# Side-chain changes in a minibinder against an actinomycete response regulator receiver domain

The target was a response regulator receiver domain-containing protein from Actinomycetes.

Target sequence: MCGVIRVLVVDDEPDVRDLIVRWLRRDGHDVLASGSGAGALAAVEQHGMPDVALLDVAMPGMDGITLLTELRRRDPGLAAMFVTALWTPADMNRIRETGADHLAKPFTVTVLGHAVRRLAPGAGQ

Starting binder sequence: SDDAFTLAELQGKRRFFQRQLRRFERENAGLRGTPGYENTARAYREIIALIRQDEREAREERRRQQ

Backbone model:
């Protein structure tokens, strides 16, 4: 019995963020969303830790890589994927150090759904 | 069953992704025909088509309620 996957979505571009949220909710997931790293930490404090985090890298203020570090202080094994349009070699190295995977923008609903299921608890079954 | 976005919001999102596609095509014109280019353009077009479908449904729902 696969339960509802709780997904945190953080992306500072509202048109991208809202679309991801819509697609994930249509798949039956419970979605918590924020437009900023600071907002995401506040939302987690209020609503609890997610099963999976989908994090934009380039955001004003707290970037997605720093955000993942903060989230992993509460759950060191938090499954995460960076969702990004572009990344420099420096960003690539920073992503690699986290051990999290990444997904290039733009992506389709099918690619997103597969990625979330791959990251979810029990994905290796 | 409820539309999470208004028609105006959907139109704004569609225009955003249309601009992103036009920018991609402009910046990568020399790669047209390659698998990477065509896959990216297809992903944008699929996103735009999904939003257009949501717009059609929102227009039909508003018409029924009037």
């Amino acid at each position: 019995m696969c339960g509802v996957i709780r997904v945190l979505v953080v992306d500072d571009e509202p048109d991208v963020r809202d679309l991801i949220v819509r697609w994930l909710r249509r798949d039956g997931h419970d979605v918590l969303a924020s437009g900023s790293g600071a907002g995401a930490l506040a939302a987690v404090e209020q609503h609890g830790m997610p099963d999976v985090a989908l994090l934009d890298v380039a955001m004003p203020g707290m970037d997605g890589i720093t955000l993942l570090t903060e989230l992993r202080r509460r759950d060191p094994g938090l499954a995460a994927m960076f969702v990004t349009a572009l990344w420099t070699p420096a960003d690539m190295n920073r992503i690699r150090e986290t051990g999290a995977d990444h997904l290039a923008k733009p992506f389709t609903v099918t690619v997103l759904g597969h990625a979330v299921r791959r990251l979810a608890p029990g994905a290796g079954q | 069953s409820d539309d999470a976005f208004t028609l105006a919001e959907l139109q704004g999102k569609r225009r955003f992704f249309q601009r992103q596609l036009r920018r991609f095509e402009r910046e990568n014109a020399g790669l047209r025909g390659t698998p990477g280019y065509e896959n990216t353009a297809r992903a944008y077009r699929e996103i735009i088509a999904l939003i257009r479908q949501d717009e059609r449904e929102a227009r039909e729902e508003r018409r029924r309620q009037q």

All structures and outcomes here were computed, not measured, and real binding may differ from these predictions.

Step 1. Phe5Tyr + Ala43Gly + Asp54His was computed to be strongly unfavorable relative to the starting design. In the binder, loop residue Phe5 had rested against target Asp18 and Arg22. On helix 2, Ala43 had touched target Pro106, and Asp54 had formed salt bridges with target Arg22 and Arg26. The variant could not be placed reliably on the target. An added hydroxyl, a helix-loosening glycine or the lost negative charge could each have contributed, and the starting design remained the running best.

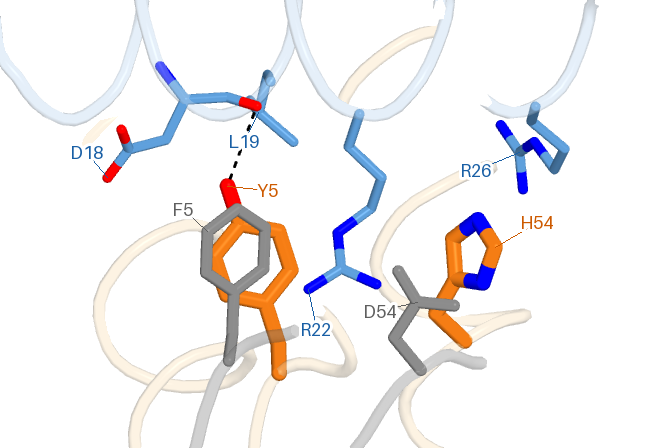
Phe5Tyr and Asp54His near target Asp18, Leu19, Arg22 and Arg26, with old side chains in gray, new ones in orange and target residues in blue. Each close-up shows one of several predicted models, with close polar atoms joined by dashes; the discussion ignores those that don't recur across predictions.

Step 2. Ala43Thr was computed to be favorable and became the running best. Where the binder's alanine had reached only target Pro106, threonine lay against both Pro106 and Phe107. Its slightly larger, branched side chain probably covered more of this nonpolar target loop while still fitting the space beside helix 2.

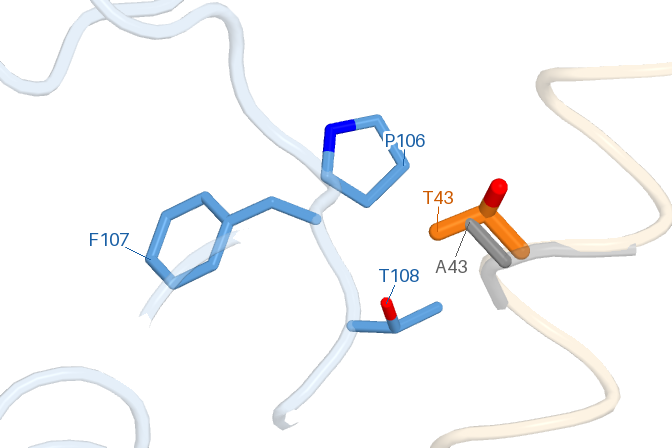
Ala43Thr beside target Pro106, Phe107 and Thr108.

Step 3. Asp3Asn + Lys13Arg + Phe17Met was computed to be unfavorable by a wide margin and was dropped. Binder Asp3, in the opening loop, had only grazed target Arg22 and Arg25. On helix 1, Lys13 had paired with target Asp15 and Asp18, while Phe17 had covered target Val16 and Leu19. No dependable complex emerged. Arginine preserved the positive charge and methionine the nonpolar character, so altered shape may have mattered, but no single change could be blamed.

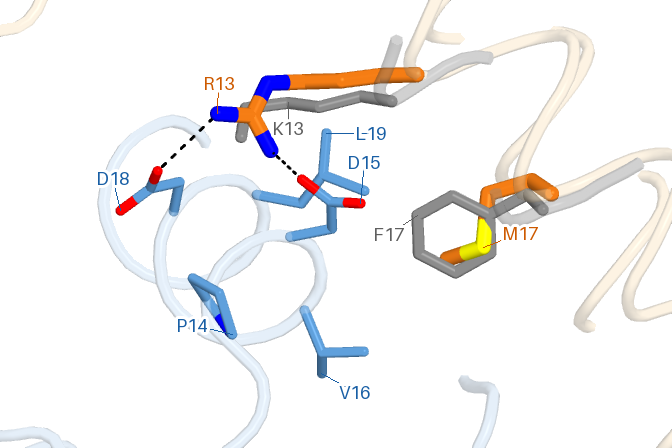
Lys13Arg and Phe17Met with target Asp15, Val16, Asp18 and Leu19.

Step 4. Phe17Lys + Thr43Ile + Tyr44Val was also computed to be strongly unfavorable, so the running best stood. Binder Phe17 had sat on target Val16 and Leu19, Thr43 on target Pro106 and Phe107, and Tyr44 on Pro106. The variant's position on the target was uncertain. It offered a charge to one nonpolar patch and withdrew an aromatic ring from another, either of which could have been costly. The effect of isoleucine could not be separated from these.

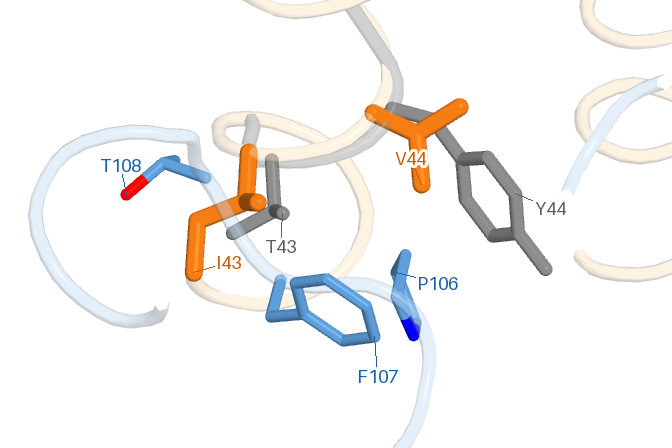
Thr43Ile and Tyr44Val near target Pro106, Phe107 and Thr108, with the variant laid onto the earlier design's pose.

Step 5. Phe17His, made alone, was computed to be highly unfavorable and was not kept. The binder's contact with target Val16 and Leu19 gave way to a prediction with no trustworthy binding arrangement. Histidine is a flat ring too, but smaller and much more polar. These aliphatic target residues seemed to need a broad hydrophobic face, a reading consistent with the earlier variants carrying methionine or lysine here.

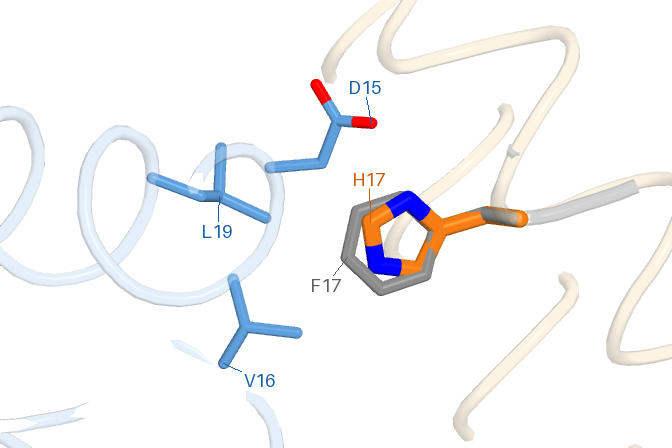
Phe17His near target Asp15, Val16 and Leu19, with the variant laid onto the earlier design's pose.

Step 6. The combination Glu46Leu + Ile47Leu + Glu57Arg was computed to be very unfavorable and was discarded. All three positions lay on binder helix 2 and had made only light contact: Glu46 with target Thr108, Ile47 with target Leu19, Trp23, Pro106 and Phe107, and Glu57 with target Arg26. The variant had no well-defined placement. Arg57 may have been repelled by target Arg26, and leucine may have fitted position 47 poorly, but such faint contacts did not explain so large a loss.

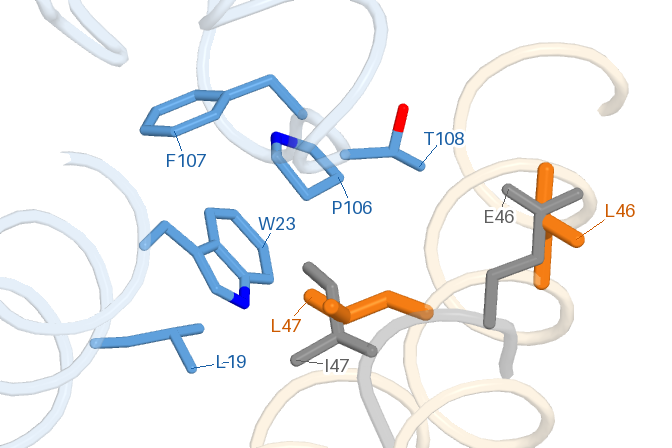
Ile47Leu and Glu46Leu among target Leu19, Trp23, Pro106, Phe107 and Thr108.

Step 7. Asp54Met was computed to be neutral and was not adopted. The binder gave up this position's salt bridges with target Arg22 and Arg26, and methionine merely brushed Arg22. Elsewhere, binder Phe5 and Lys13 both gained contact with target Leu19. The added nonpolar contact may have offset the lost charge pairing, and the aspartate appeared dispensable.

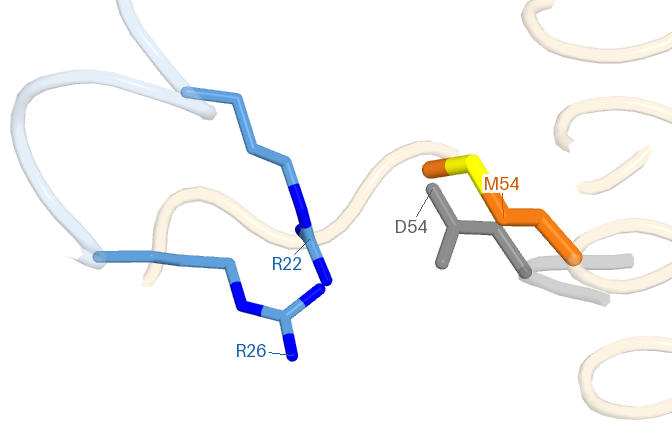
Asp54Met facing target Arg22 and Arg26.

Step 8. Phe5Tyr + Lys13Arg + Phe16Met was computed to be markedly unfavorable, leaving the running best unchanged. Binder Phe5 had lain against target Asp18 and Arg22, Lys13 had bridged to target Asp15 and Asp18, and Phe16, on helix 1, had spanned target Glu13, Asp15 and Val16. The variant was not docked with any certainty. Each change was chemically mild, but together they reshaped neighboring contacts along one stretch of the target, perhaps more than it could accommodate.

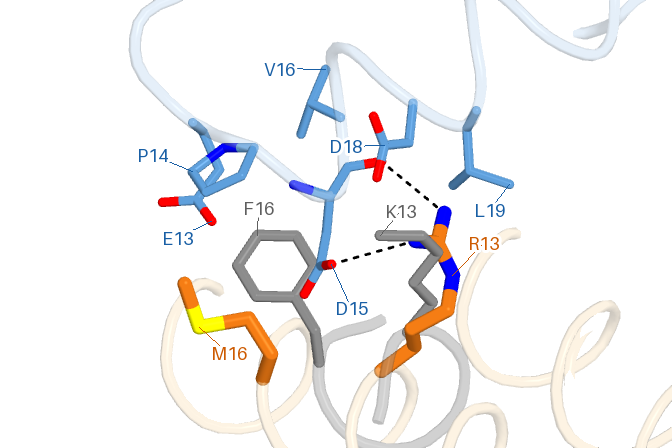
Lys13Arg and Phe16Met with target Glu13, Asp15, Val16, Asp18 and Leu19.

Step 9. For Arg45Glu, the computed effect was essentially nil, and arginine was retained. Neither side chain at this position on binder helix 2 made lasting contact with the target, which probably explains why even a charge reversal was tolerated.

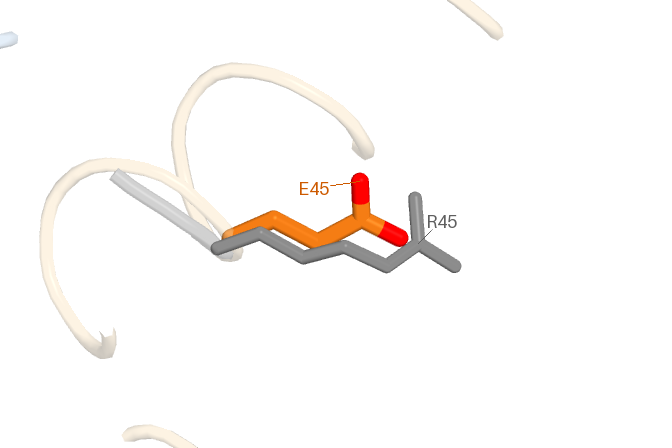
Arg45Glu, with no target residue close enough to be drawn.

Step 10. Ala4Asp + Leu10Ala + Asp54Met was computed to be favorable, and all three changes entered the running best. In the binder's opening loop, Ala4 had only skimmed target Arg22, whereas Asp4 formed a salt bridge with it. Met54 replaced the old salt bridges to target Arg22 and Arg26 with close contact against Arg22, and binder Phe5 extended to target Leu19. Position 10, on helix 1, had no persistent target contact before or after. Moving the acid to the loop plausibly let Arg22 have both a charge partner and a nonpolar neighbor. Asp54Met had been neutral alone, but the shares of the other two changes remained unresolved.

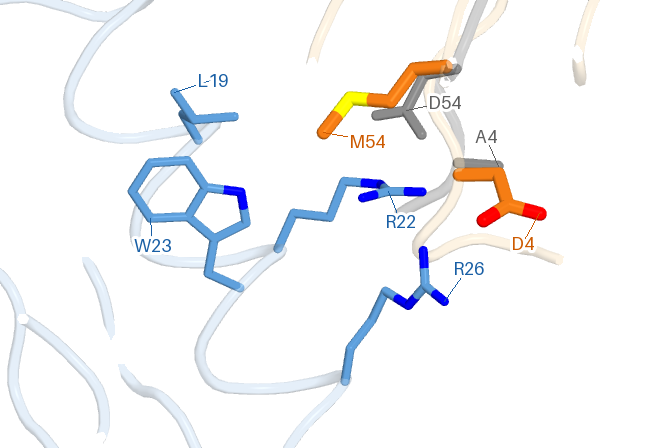
Asp54Met and Ala4Asp around target Leu19, Arg22, Trp23 and Arg26.

Step 11. Gln20Glu was computed to make no real difference and was left out. This position on binder helix 1 did not consistently touch the target as either amide or acid, so the new charge presumably had no partner to act on.

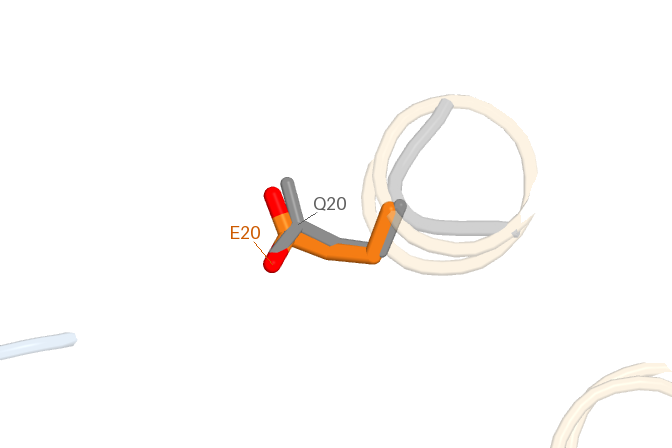
Gln20Glu, with no target residue near enough to be shown.

Step 12. Tyr44Ile was computed to be strongly unfavorable and was rejected. Binder Tyr44 had rested on target Pro106, and without it no reliable complex was predicted. Aromatic faces stack well against proline rings, and a shorter, beta-branched side chain probably could not supply the same surface. The valine in step 4 fitted this interpretation, though it had come with other changes.

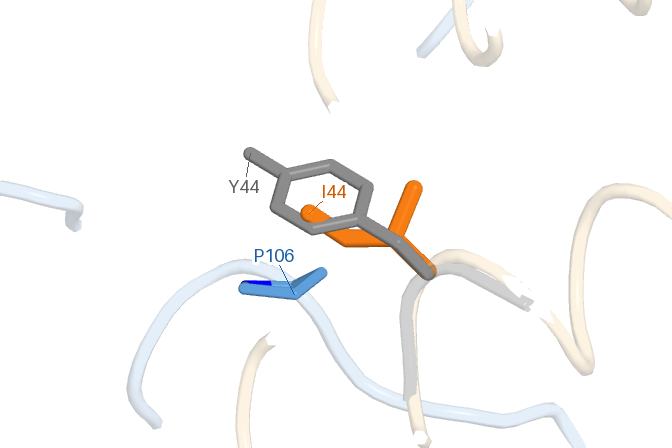
Tyr44Ile beside target Pro106, with the variant laid onto the earlier design's pose.

Step 13. With Leu50Asp, the computed outcome was favorable, and the change joined the running best. Leucine, on binder helix 2, had made only glancing contact with target Trp23 and Val109. Aspartate formed a hydrogen bond to Trp23, whose indole NH is a good donor for a carboxylate, and binder Ile51 came to rest on target Leu19. A directed polar bond apparently served better here than a loosely fitted hydrophobic group, although the new Ile51 contact may also have helped.

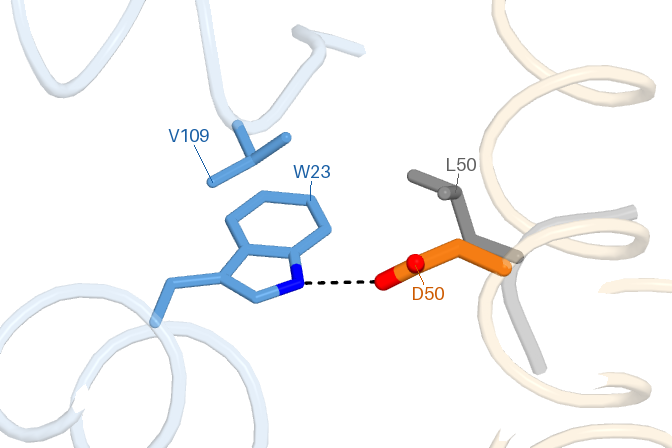
Leu50Asp next to target Trp23 and Val109.

Step 14. Phe16Gln was computed to be sharply unfavorable and was not carried forward. The binder's ring had lain across target Glu13, Asp15 and Val16, and the glutamine variant had no credible placement. Although that patch was partly acidic, a flexible polar side chain did not suit it. The phenyl ring probably worked by covering Val16 and the carbon portions of the acids with a rigid, flat surface.

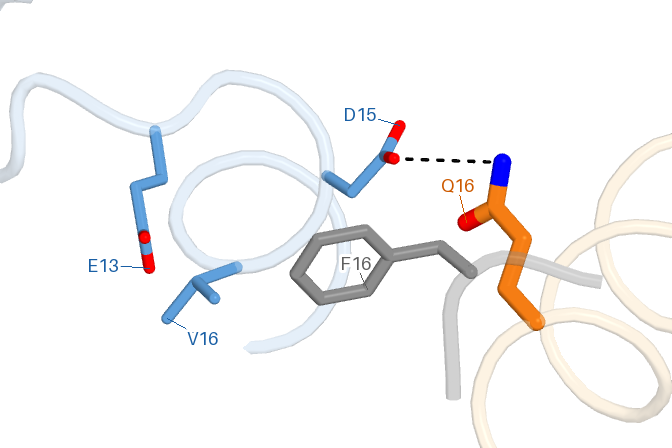
Phe16Gln against target Glu13, Asp15 and Val16.

Step 15. Lys13Val was computed to be roughly neutral, and lysine stayed in the running best. Binder Lys13 had touched and formed salt bridges with target Asp15 and Asp18, while valine kept only a contact with Asp15. A salt bridge that binder Asp4 had by then made with target Arg26 also disappeared. These charge pairs evidently added little net benefit in the prediction, perhaps because water competes well for exposed charges.

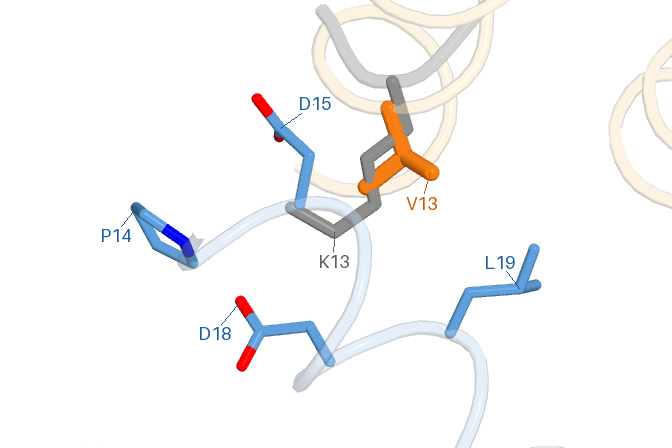
Lys13Val near target Pro14, Asp15, Asp18 and Leu19.

Step 16. Asp3Gln + Phe16His + Thr43Trp was computed to be heavily unfavorable and was set aside. Binder Asp3 had leaned on target Arg25, Phe16 on target Glu13, Asp15 and Val16, and Thr43 on target Pro106 and Phe107. How the variant would sit on the target was unclear. A polar residue at position 16 echoed step 14, and tryptophan may have been too bulky for a site that had suited alanine and threonine, but neither was tested alone.

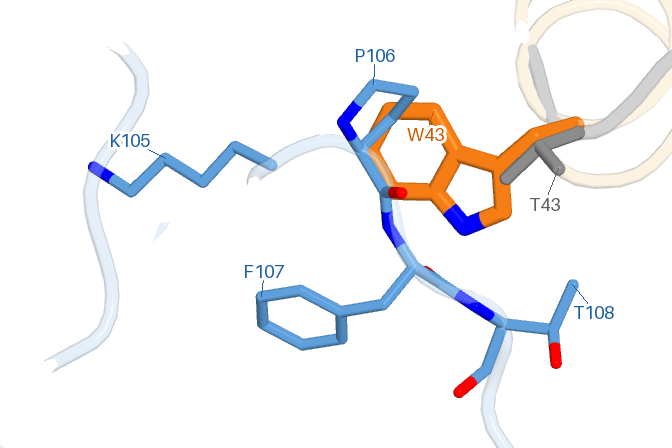
Thr43Trp near target Lys105, Pro106, Phe107 and Thr108, with the variant laid onto the earlier design's pose.

Step 17. The single change Phe5Ala was computed to be strongly unfavorable, and phenylalanine was kept. The binder's ring had nestled against target Asp18, Leu19 and Arg22, whereas alanine made no sustained contact. The salt bridges from binder Asp4 to target Arg26 and from binder Lys13 to target Asp15 were lost too. Since those same bridges had vanished with little effect in step 15, the missing ring was the likelier cause. It seemed to anchor the binder's loop against the target helix.

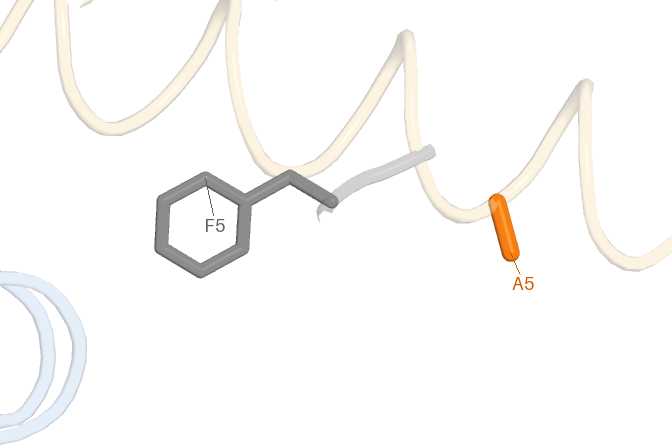
Phe5Ala, with the old binder laid onto the new pose and no target residue close enough to be drawn.

Step 18. Asp3Gly was computed to be neutral, so the running best was unchanged. The binder lost its contact with target Arg25, and glycine came only just within reach of target Arg22. Meanwhile, binder Glu57 gained a salt bridge with target Arg26. Either that compensated for the loss, or this side chain near the binder's terminus had contributed little.

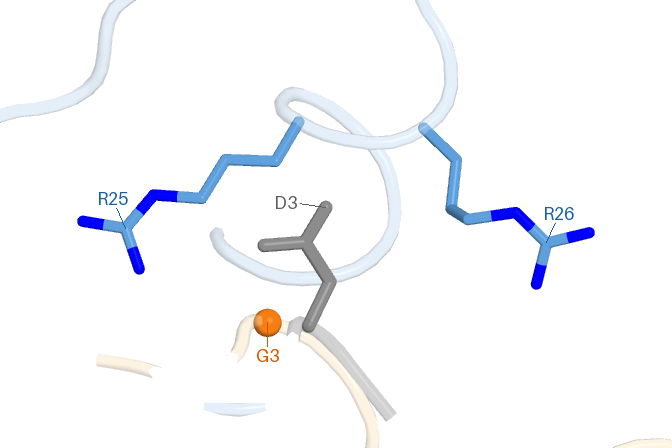
Asp3Gly near target Arg25 and Arg26.

Step 19. Phe5Met + Phe16Tyr + Ile51Phe was computed to be very unfavorable and was not retained. Binder Met5 touched target Arg22 but lost the hold that phenylalanine had on target Asp18 and Leu19. Tyr16 stayed against target Asp15 and Val16 and made a hydrogen bond to target Glu13, while Phe51, like isoleucine, contacted Leu19. Binder Asp4 lost its salt bridges with target Arg22 and Arg26, and binder Phe17 slipped off Val16. The new hydrogen bond did not make up for these losses. A weakened loop anchor would agree with step 17, though the changes were not separated.

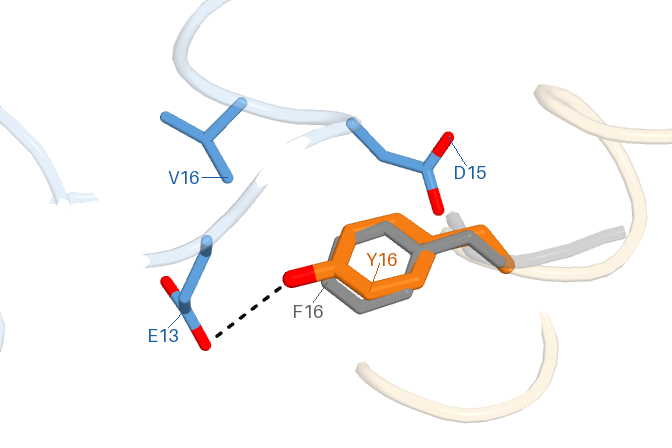
Phe16Tyr with target Glu13, Asp15 and Val16.

The best design overall was the one reached in step 13, carrying Ala4Asp + Leu10Ala + Ala43Thr + Leu50Asp + Asp54Met. It was computed to be far more favorable than the start, and its interface was predicted with confidence.

Final binder sequence: SDDDFTLAEAQGKRRFFQRQLRRFERENAGLRGTPGYENTARTYREIIADIRQMEREAREERRRQQ

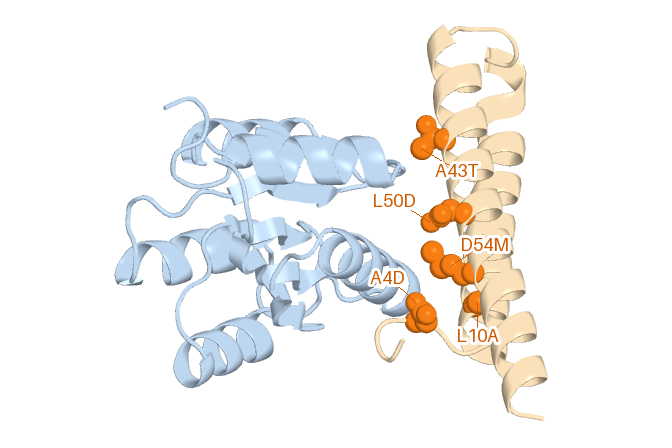
The whole final complex, with the target in pale blue, the binder in pale orange and the side chains that differ from the start as orange spheres.

Above all, the predictions favored aromatic side chains at four binder positions: Phe5 against target Asp18, Leu19 and Arg22; Phe16 across target Glu13, Asp15 and Val16; Phe17 on target Val16 and Leu19; and Tyr44 on target Pro106. Around these, they favored a compact threonine at binder position 43 against target Pro106 and Phe107, and an aspartate at position 50 to accept a hydrogen bond from target Trp23. Target Arg22 was well served by an acid at binder position 4 together with methionine at 54, a pairing that arrived alongside Leu10Ala. Binder positions 3, 13, 20 and 45 tolerated the single changes tried, so a drawn salt bridge, like those of Lys13, did not necessarily mark an essential residue.

The predictions argued most clearly against replacing the aromatic anchors with smaller or more polar side chains. Tyrosine at binder positions 5 or 16, arginine at 13 or 57, and glycine or bulkier residues at 43 appeared only in unfavorable combinations, so the case against them was less certain.